# Fitting a nanobody to a bacterial T9SS domain

The target is a bacterial T9SS C-terminal target domain-containing protein. Its site spans several strands and an adjoining loop, and the binder is a 115-residue nanobody.

Target sequence: MLSVKPISENIPNEFQLYQNYPNPFNPSTEIKFSIPNDVHVNIRIYNLTGEEVLTLLDEDKTTGYYSIIFEGSNFASGVYFYKLEAGSFSDVKKMVLIK

Starting nanobody: QVQLVESGGGLVQAGGSLRLSCAASGFTSPILLAAWYRQAPGKEREWVAAIVIDDGLTKYADSVKGRFTISRDNAKNTVYLQMNSLKPEDTAVYYCYVLASRKYWGQGTQVTVSA

Backbone model:
Amino acid sequence: MLSVKPISENIPNEFQLYQNYPNPFNPSTEIKFSIPNDVHVNIRIYNLTGEEVLTLLDEDKTTGYYSIIFEGSNFASGVYFYKLEAGSFSDVKKMVLIK
Amino acid sequence: QVQLVESGGGLVQAGGSLRLSCAASGFTSPILLAAWYRQAPGKEREWVAAIVIDDGLTKYADSVKGRFTISRDNAKNTVYLQMNSLKPEDTAVYYCYVLASRKYWGQGTQVTVSA
């Protein structure tokens, strides 16, 4: 039997939503997150009123580290929030678009 | 357990003032944004005002600019809406909204402005 070990640095131990980079950004930023077990994931963008302005990601993900680009070209400069929901895990971060 | 408790609603004559409060408790994550929405009978819920919690940046709907002021007491995890120069058109149920790890809504407080 072949012994297959996951590399511990390559398998996340927890759900994590990271602060976007660059921040402030113009017009694009990278949002990173980690998924420690298979789950349905969504990432939604909210404006200053608290309204959703974009669903950036809404799909099943396997265990891993992930990155997605938010393109701000069609959005006004200002404060935005991005929310990760993954099973029972949920977190929100603030990002600043300066064009 | 997360709770948002609105208070300060009531009946007031046109031209009067009210101050709404939204006390937040049970949060384990930082609150990033607080807002007030309102819903008049037979109408869609509409945004009124918002405050970004960490830097104090505020924004208002055009219909309330210059009359309403949103503020926050960080030590008490409480958000306020000072409503001055009230009009009958301001009559609605006012809802506290908070964006933290999730979206949270309060149960609402009634504001009635009589002519």

Numbering is sequential along each chain and follows no antibody scheme. The target's strands present hydrophobic Val79, Phe81 and Val92 alongside Tyr46, Lys83, Glu85, Ser90 and Lys94, while its loop supplies Leu48, Thr49 and Gly50.

Every structure and binding outcome here comes from computation rather than experiment. Each candidate makes changes to the baseline, the best binder so far, and is compared with it.

## CDR3 and the polar contacts

Q: In CDR3, Ser101 hydrogen-bonds through its backbone to target Ser90. Is S101T predicted to help or harm binding?

A: It harms predicted binding greatly, and no reliable pose emerges. Threonine's branch close to the backbone may crowd this spot.

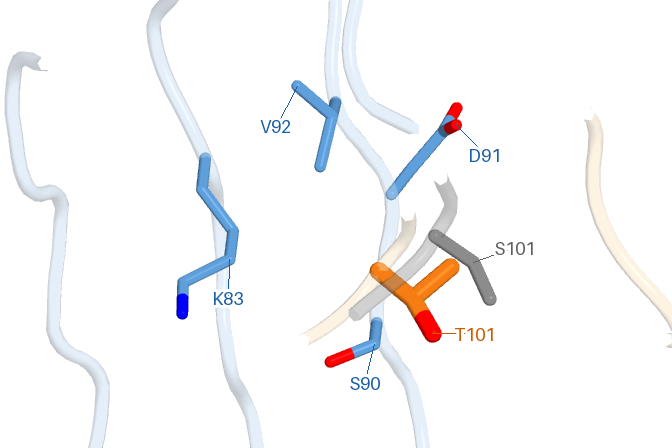
S101T near target Ser90, Asp91 and Val92, with the old side chain gray, the new one orange and target residues blue. Here and below, any dashes link polar atoms that lie close in one sampled model; only those that persist from model to model count as bonds in the text.

Q: Is S101A, at the same contact with target Ser90, worth synthesizing for tighter binding?

A: Likely yes: predicted binding improves, and this becomes the baseline. Ala101 keeps the backbone hydrogen bond and also rests against target Ser90, suggesting that a methyl group fits neatly.

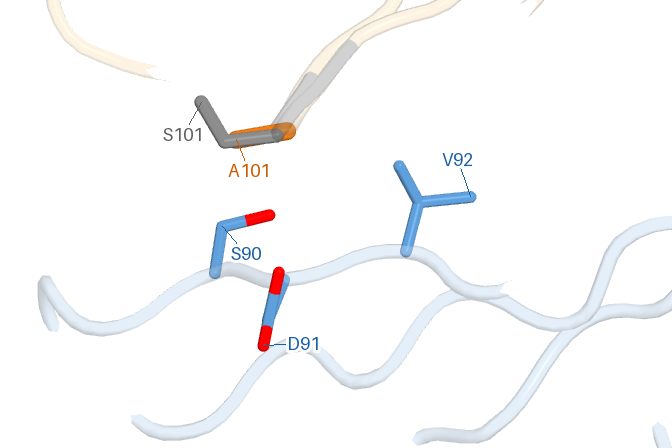
S101A beside target Ser90, Asp91 and Val92.

Q: Asp55 in CDR2 forms a salt bridge with target Lys94. What would you anticipate from D55Q?

A: Essentially no change in predicted binding, so the baseline stays. Gln55 hydrogen-bonds to target Lys94, apparently an adequate substitute for the charge pair.

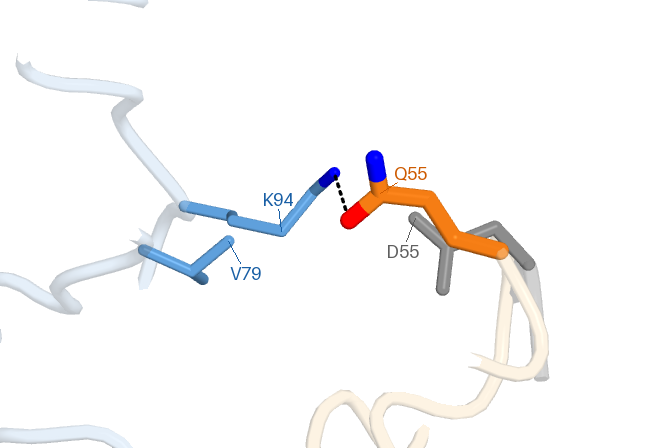
D55Q beside target Val79 and Lys94.

Q: In the baseline, CDR3's Arg102 forms a salt bridge with target Glu85, hydrogen-bonds to the Ser88 backbone and lies against Ser90. Would the binder fare better or worse after R102L?

A: Better, by prediction, and the change is kept. Leu102 only grazes target Lys83, Glu85 and Ser90, while binder Val52 gains contact with target Leu48. The contacts do not readily explain an improvement after losing two polar bonds.

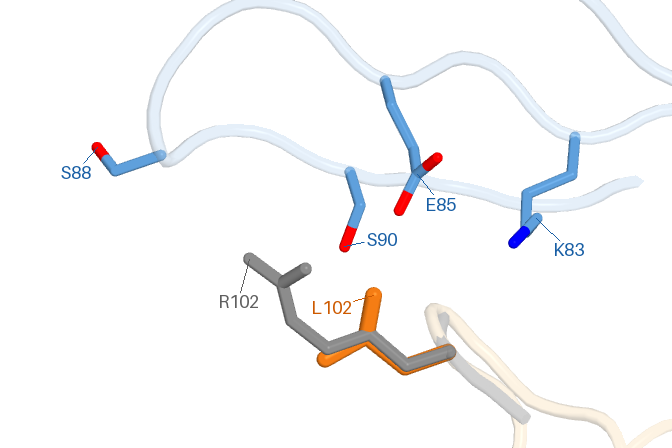
R102L among target Lys83, Glu85, Ser88 and Ser90.

## Around target Leu48 and Phe81

Q: Leu33 in CDR1 touches target Leu48 and Phe81, and Lys103 in CDR3 touches target Tyr46. What is the expected effect of L33Y/K103R?

A: Binding is expected to diminish sharply, so neither change is kept. The candidate has no dependable pose. Tyrosine may overfill the hydrophobic contact, but the two effects cannot be separated.

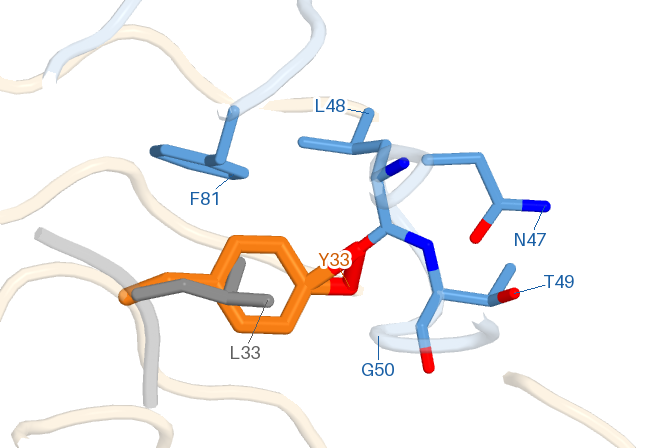
L33Y near target Leu48, Thr49 and Phe81.

Q: Val52 in CDR2 sits against target Leu48. Is V52I likely to make the binder stickier?

A: No, it is predicted to be far less sticky, and valine stays. The binder cannot be placed with confidence, perhaps because there is no room for another carbon.

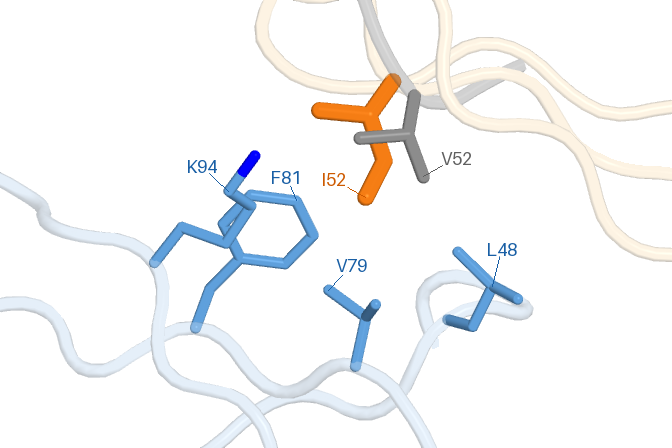
V52I among target Leu48, Val79, Phe81 and Lys94.

Q: In CDR2, Leu57 brushes target Leu48 and Val79, while Lys59 leans on Leu48. Does L57I/K59P help or harm?

A: It harms predicted binding severely and is dropped. Ile57 brushes only target Val79. Pro59 still meets target Leu48, but binder Val52 no longer does. Proline may distort the binder's strand, though this candidate does not isolate it.

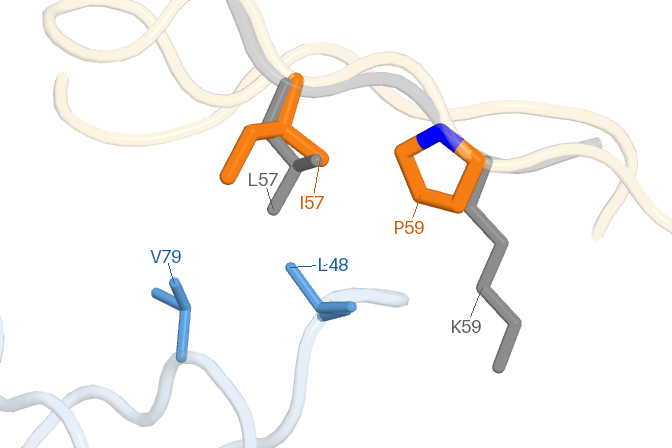
L57I/K59P beside target Leu48 and Val79.

Q: Leu32 in CDR1 lies against target Phe81, Val92 and Lys93. Is L32M worth making?

A: Probably, since modelled binding improves, and it joins the baseline. Met32 touches the same residues, while binder Val52 loses contact with target Leu48. An unbranched, flexible chain may settle more easily here, although the contacts show no clear cause.

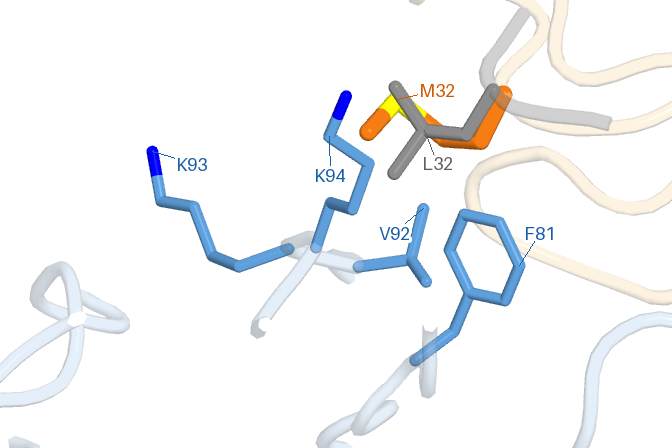
L32M against target Phe81, Val92, Lys93 and Lys94.

## The strand face and the loop backbone

Q: Ala100 in CDR3 lightly touches target Lys83 and Val92. What would you anticipate from A100W?

A: A steep decline in predicted binding, so alanine stays. Trp100 makes the same faint contacts, and binder Ala101 gains a backbone hydrogen bond to target Lys83. The large ring adds no evident packing, but the contacts leave the decline unexplained.

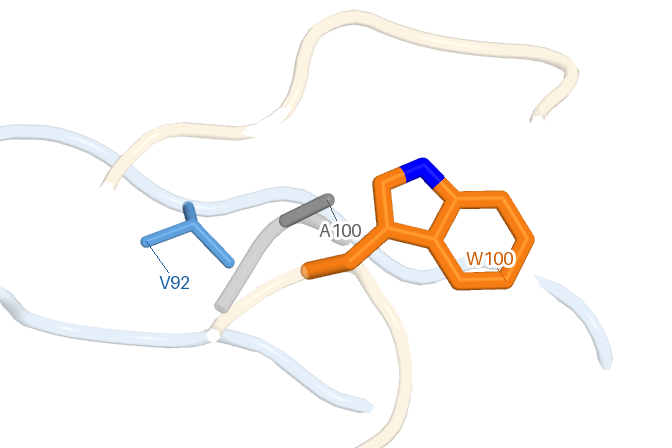
A100W near target Val92.

Q: Tyr97 in CDR3 rests on target Gly50 and hydrogen-bonds to its backbone, while binder Leu57 skims target Leu48 and Val79. Would binding be better or worse after L57I/Y97L?

A: Neither: it is predicted to be similar, and the baseline stands. Ile57 keeps the light contacts, and Leu97 hardly reaches target Gly50. Binder Lys103 leaves target Tyr46 and bonds to the Gly50 backbone, possibly compensating for the lost tyrosine.

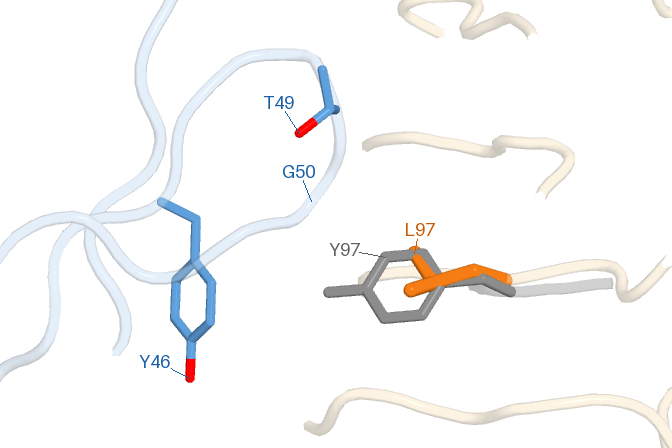
Y97L beside target Tyr46, Thr49 and Gly50.

Q: Binder Met32 contacts target Phe81, Val92 and Lys93. What is the expected effect of M32A?

A: Little effect is expected, and methionine stays. Ala32 retains target Phe81 and Val92 but loses Lys93, suggesting that a long side chain is dispensable here.

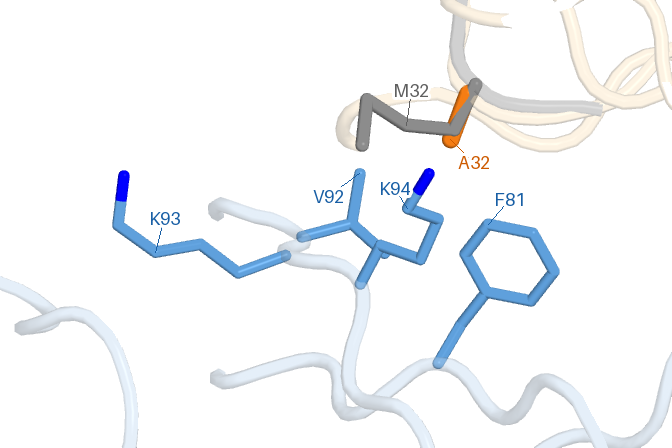
M32A against target Phe81, Val92 and Lys93.

Q: In CDR2, Asp54 forms a salt bridge with target Lys94, and Leu57 grazes target Leu48 and Val79. Is D54Y/L57H likely to make the binder stickier?

A: No, predicted binding is much weaker, and the pair is discarded. No convincing pose forms. Losing the salt bridge is a plausible cause, though histidine may also suit its hydrophobic neighbours poorly.

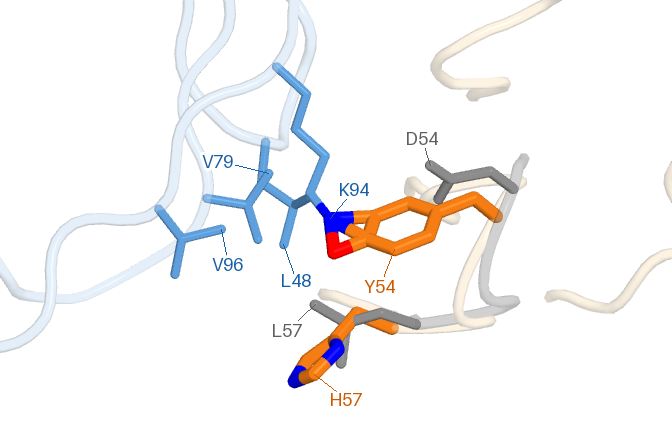
D54Y/L57H near target Leu48, Val79, Lys94 and Val96.

Q: Binder Met32 still lies across target Phe81, Val92 and Lys93. Does M32F help or harm?

A: It harms computed binding greatly and is not kept. Phe32 holds target Phe81 and Val92 but loses Lys93. Binder Leu57 settles onto target Val79, while binder Ala101 stops packing against target Ser90. The rigid ring may shift the whole binder in a way that flexible methionine and small alanine do not.

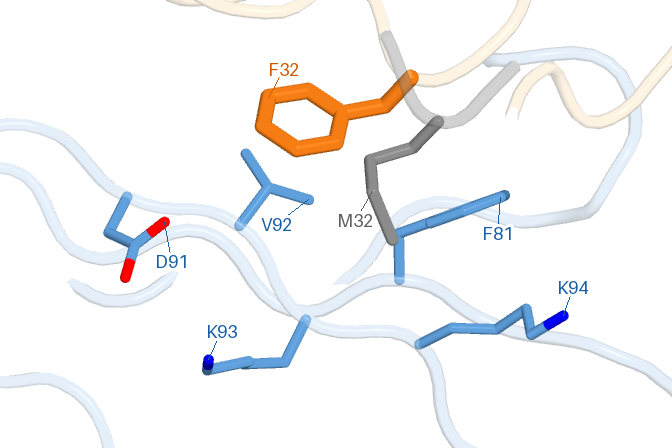
M32F against target Phe81, Val92 and Lys93.

Q: Binder Ala101 nestles against target Ser90 and bonds to it through the backbone. Is A101E worth synthesizing?

A: No, it is predicted to bind worse, so alanine stays. Glu101 preserves both interactions. Its greater size, or its negative charge near target Asp91, may be the cost.

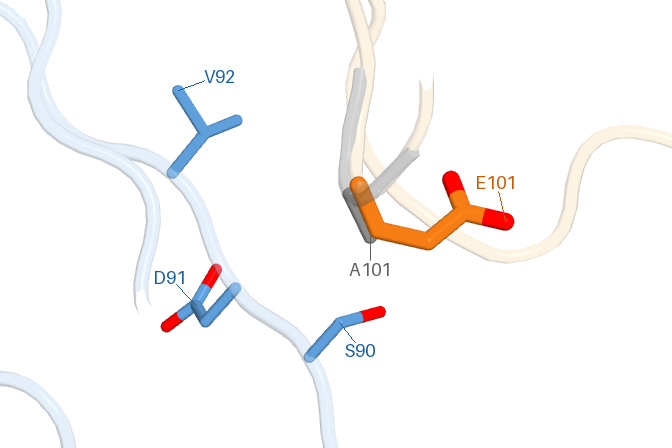
A101E beside target Ser90, Asp91 and Val92.

Q: Binder Tyr97 covers target Gly50 and bonds to its backbone, while binder Ala100 brushes target Lys83 and Val92. What would you anticipate from Y97A/A100T?

A: A large predicted decline, leaving the baseline as it is. The pose becomes uncertain. Alanine may strip away the loop contact, or threonine may crowd CDR3, and neither change is tested alone.

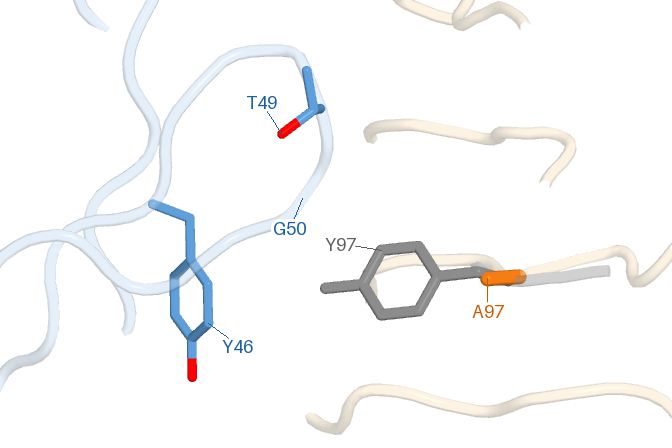
Y97A near target Tyr46, Thr49 and Gly50.

## The CDR2 and CDR3 flanks

Q: In CDR2, Ala50 just reaches target Leu48 and Thr49, and Asp55 pairs with the charge of target Lys94. Would binding be better or worse after A50S/D55M?

A: Better, as modelled, and both changes enter the baseline. Ser50 hydrogen-bonds to the backbone of target Leu48. Met55 lies against target Val79 and Lys94, and binder Val52 now meets that lysine too. The new bond, the added packing or both could be responsible.

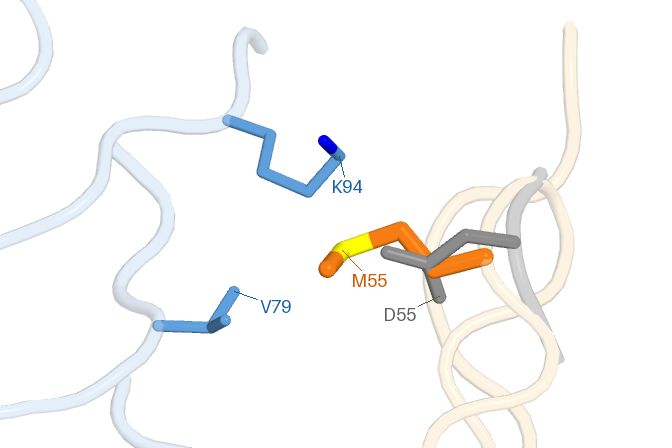
D55M beside target Val79 and Lys94.

Q: Binder Ala101 packs against and hydrogen-bonds to target Ser90, while binder Leu102 skims target Glu85 and Ser90. What is the expected effect of A101F/L102T?

A: Binding is expected to fall steeply, and the pair is dropped. Phe101 keeps both interactions with target Ser90, and Thr102 grazes target Lys83 and Glu85. These contacts explain little. A preference for small residues at 101 would fit the other candidates, but Thr102 may contribute.

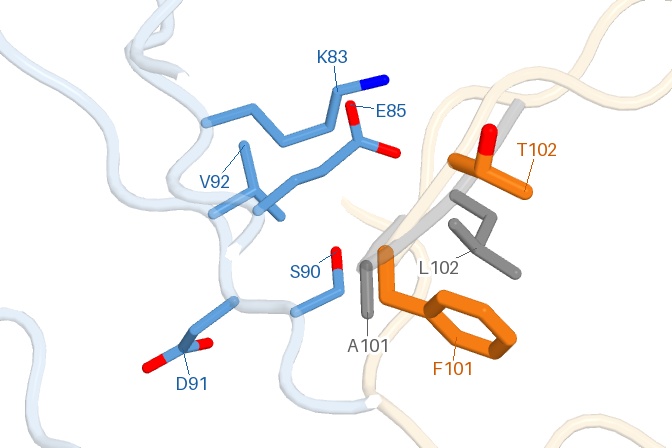
A101F/L102T among target Lys83, Glu85, Ser90 and Val92.

Q: Binder Ser50 hydrogen-bonds to the backbone of target Leu48. Is S50Y likely to make the binder stickier?

A: No, it is predicted to be far less sticky, and serine stays. No trustworthy pose results, probably because a space that accepts alanine or serine cannot hold an aromatic ring.

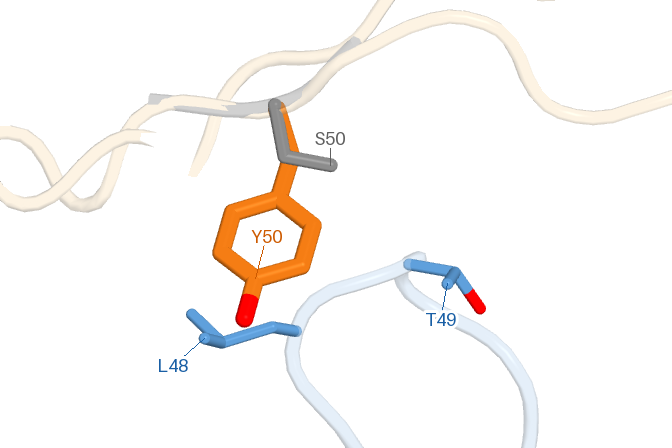
S50Y laid onto the earlier design's pose, beside target Leu48 and Thr49.

## What the interface asks of a binder

The best design carries L32M/A50S/D55M/S101A/R102L. It is predicted to bind far better than the start, with a confidently modelled interface.

Final nanobody: QVQLVESGGGLVQAGGSLRLSCAASGFTSPIMLAAWYRQAPGKEREWVASIVIDMGLTKYADSVKGRFTISRDNAKNTVYLQMNSLKPEDTAVYYCYVLAALKYWGQGTQVTVSA

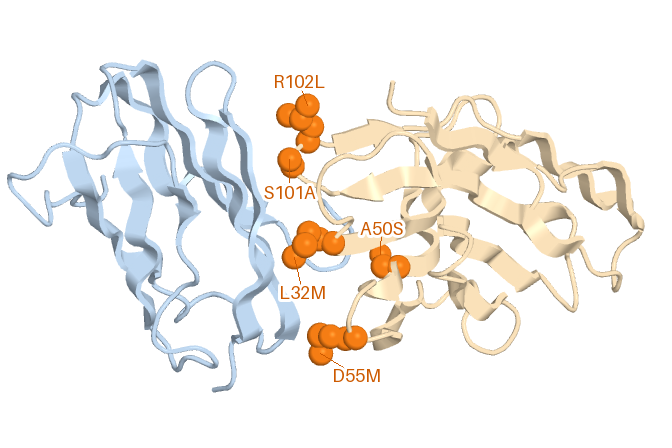
The final complex, with the target pale blue, the binder pale orange and side chains that differ from the start as orange spheres.

The predictions favor aliphatic side chains at binder positions 32, 33, 52 and 99, gathered around target Phe81. Position 32 accepts flexible methionine or small alanine. At target Lys94, the favored arrangement combines a salt bridge from binder Asp54 with packing from Met55, a position that needs no charge.

The target's loop offers backbone hydrogen bonds at Leu48, Thr49 and Gly50, met respectively by the hydroxyl-bearing binder residues Ser50, Tyr37 and Tyr97. Binder Trp47 and Lys59 rest against that loop, and Lys103 against target Tyr46. Near target Ser90, the predictions favor alanine at binder position 101 and leucine over arginine at 102.

Above all, they disfavor added bulk in the binder: aromatic rings at 32, 50 or 100, isoleucine at 52, and threonine or glutamate at 101. Tyrosine at 33 or 54, proline at 59 and alanine at 97 also warrant caution, though each appears only alongside another change.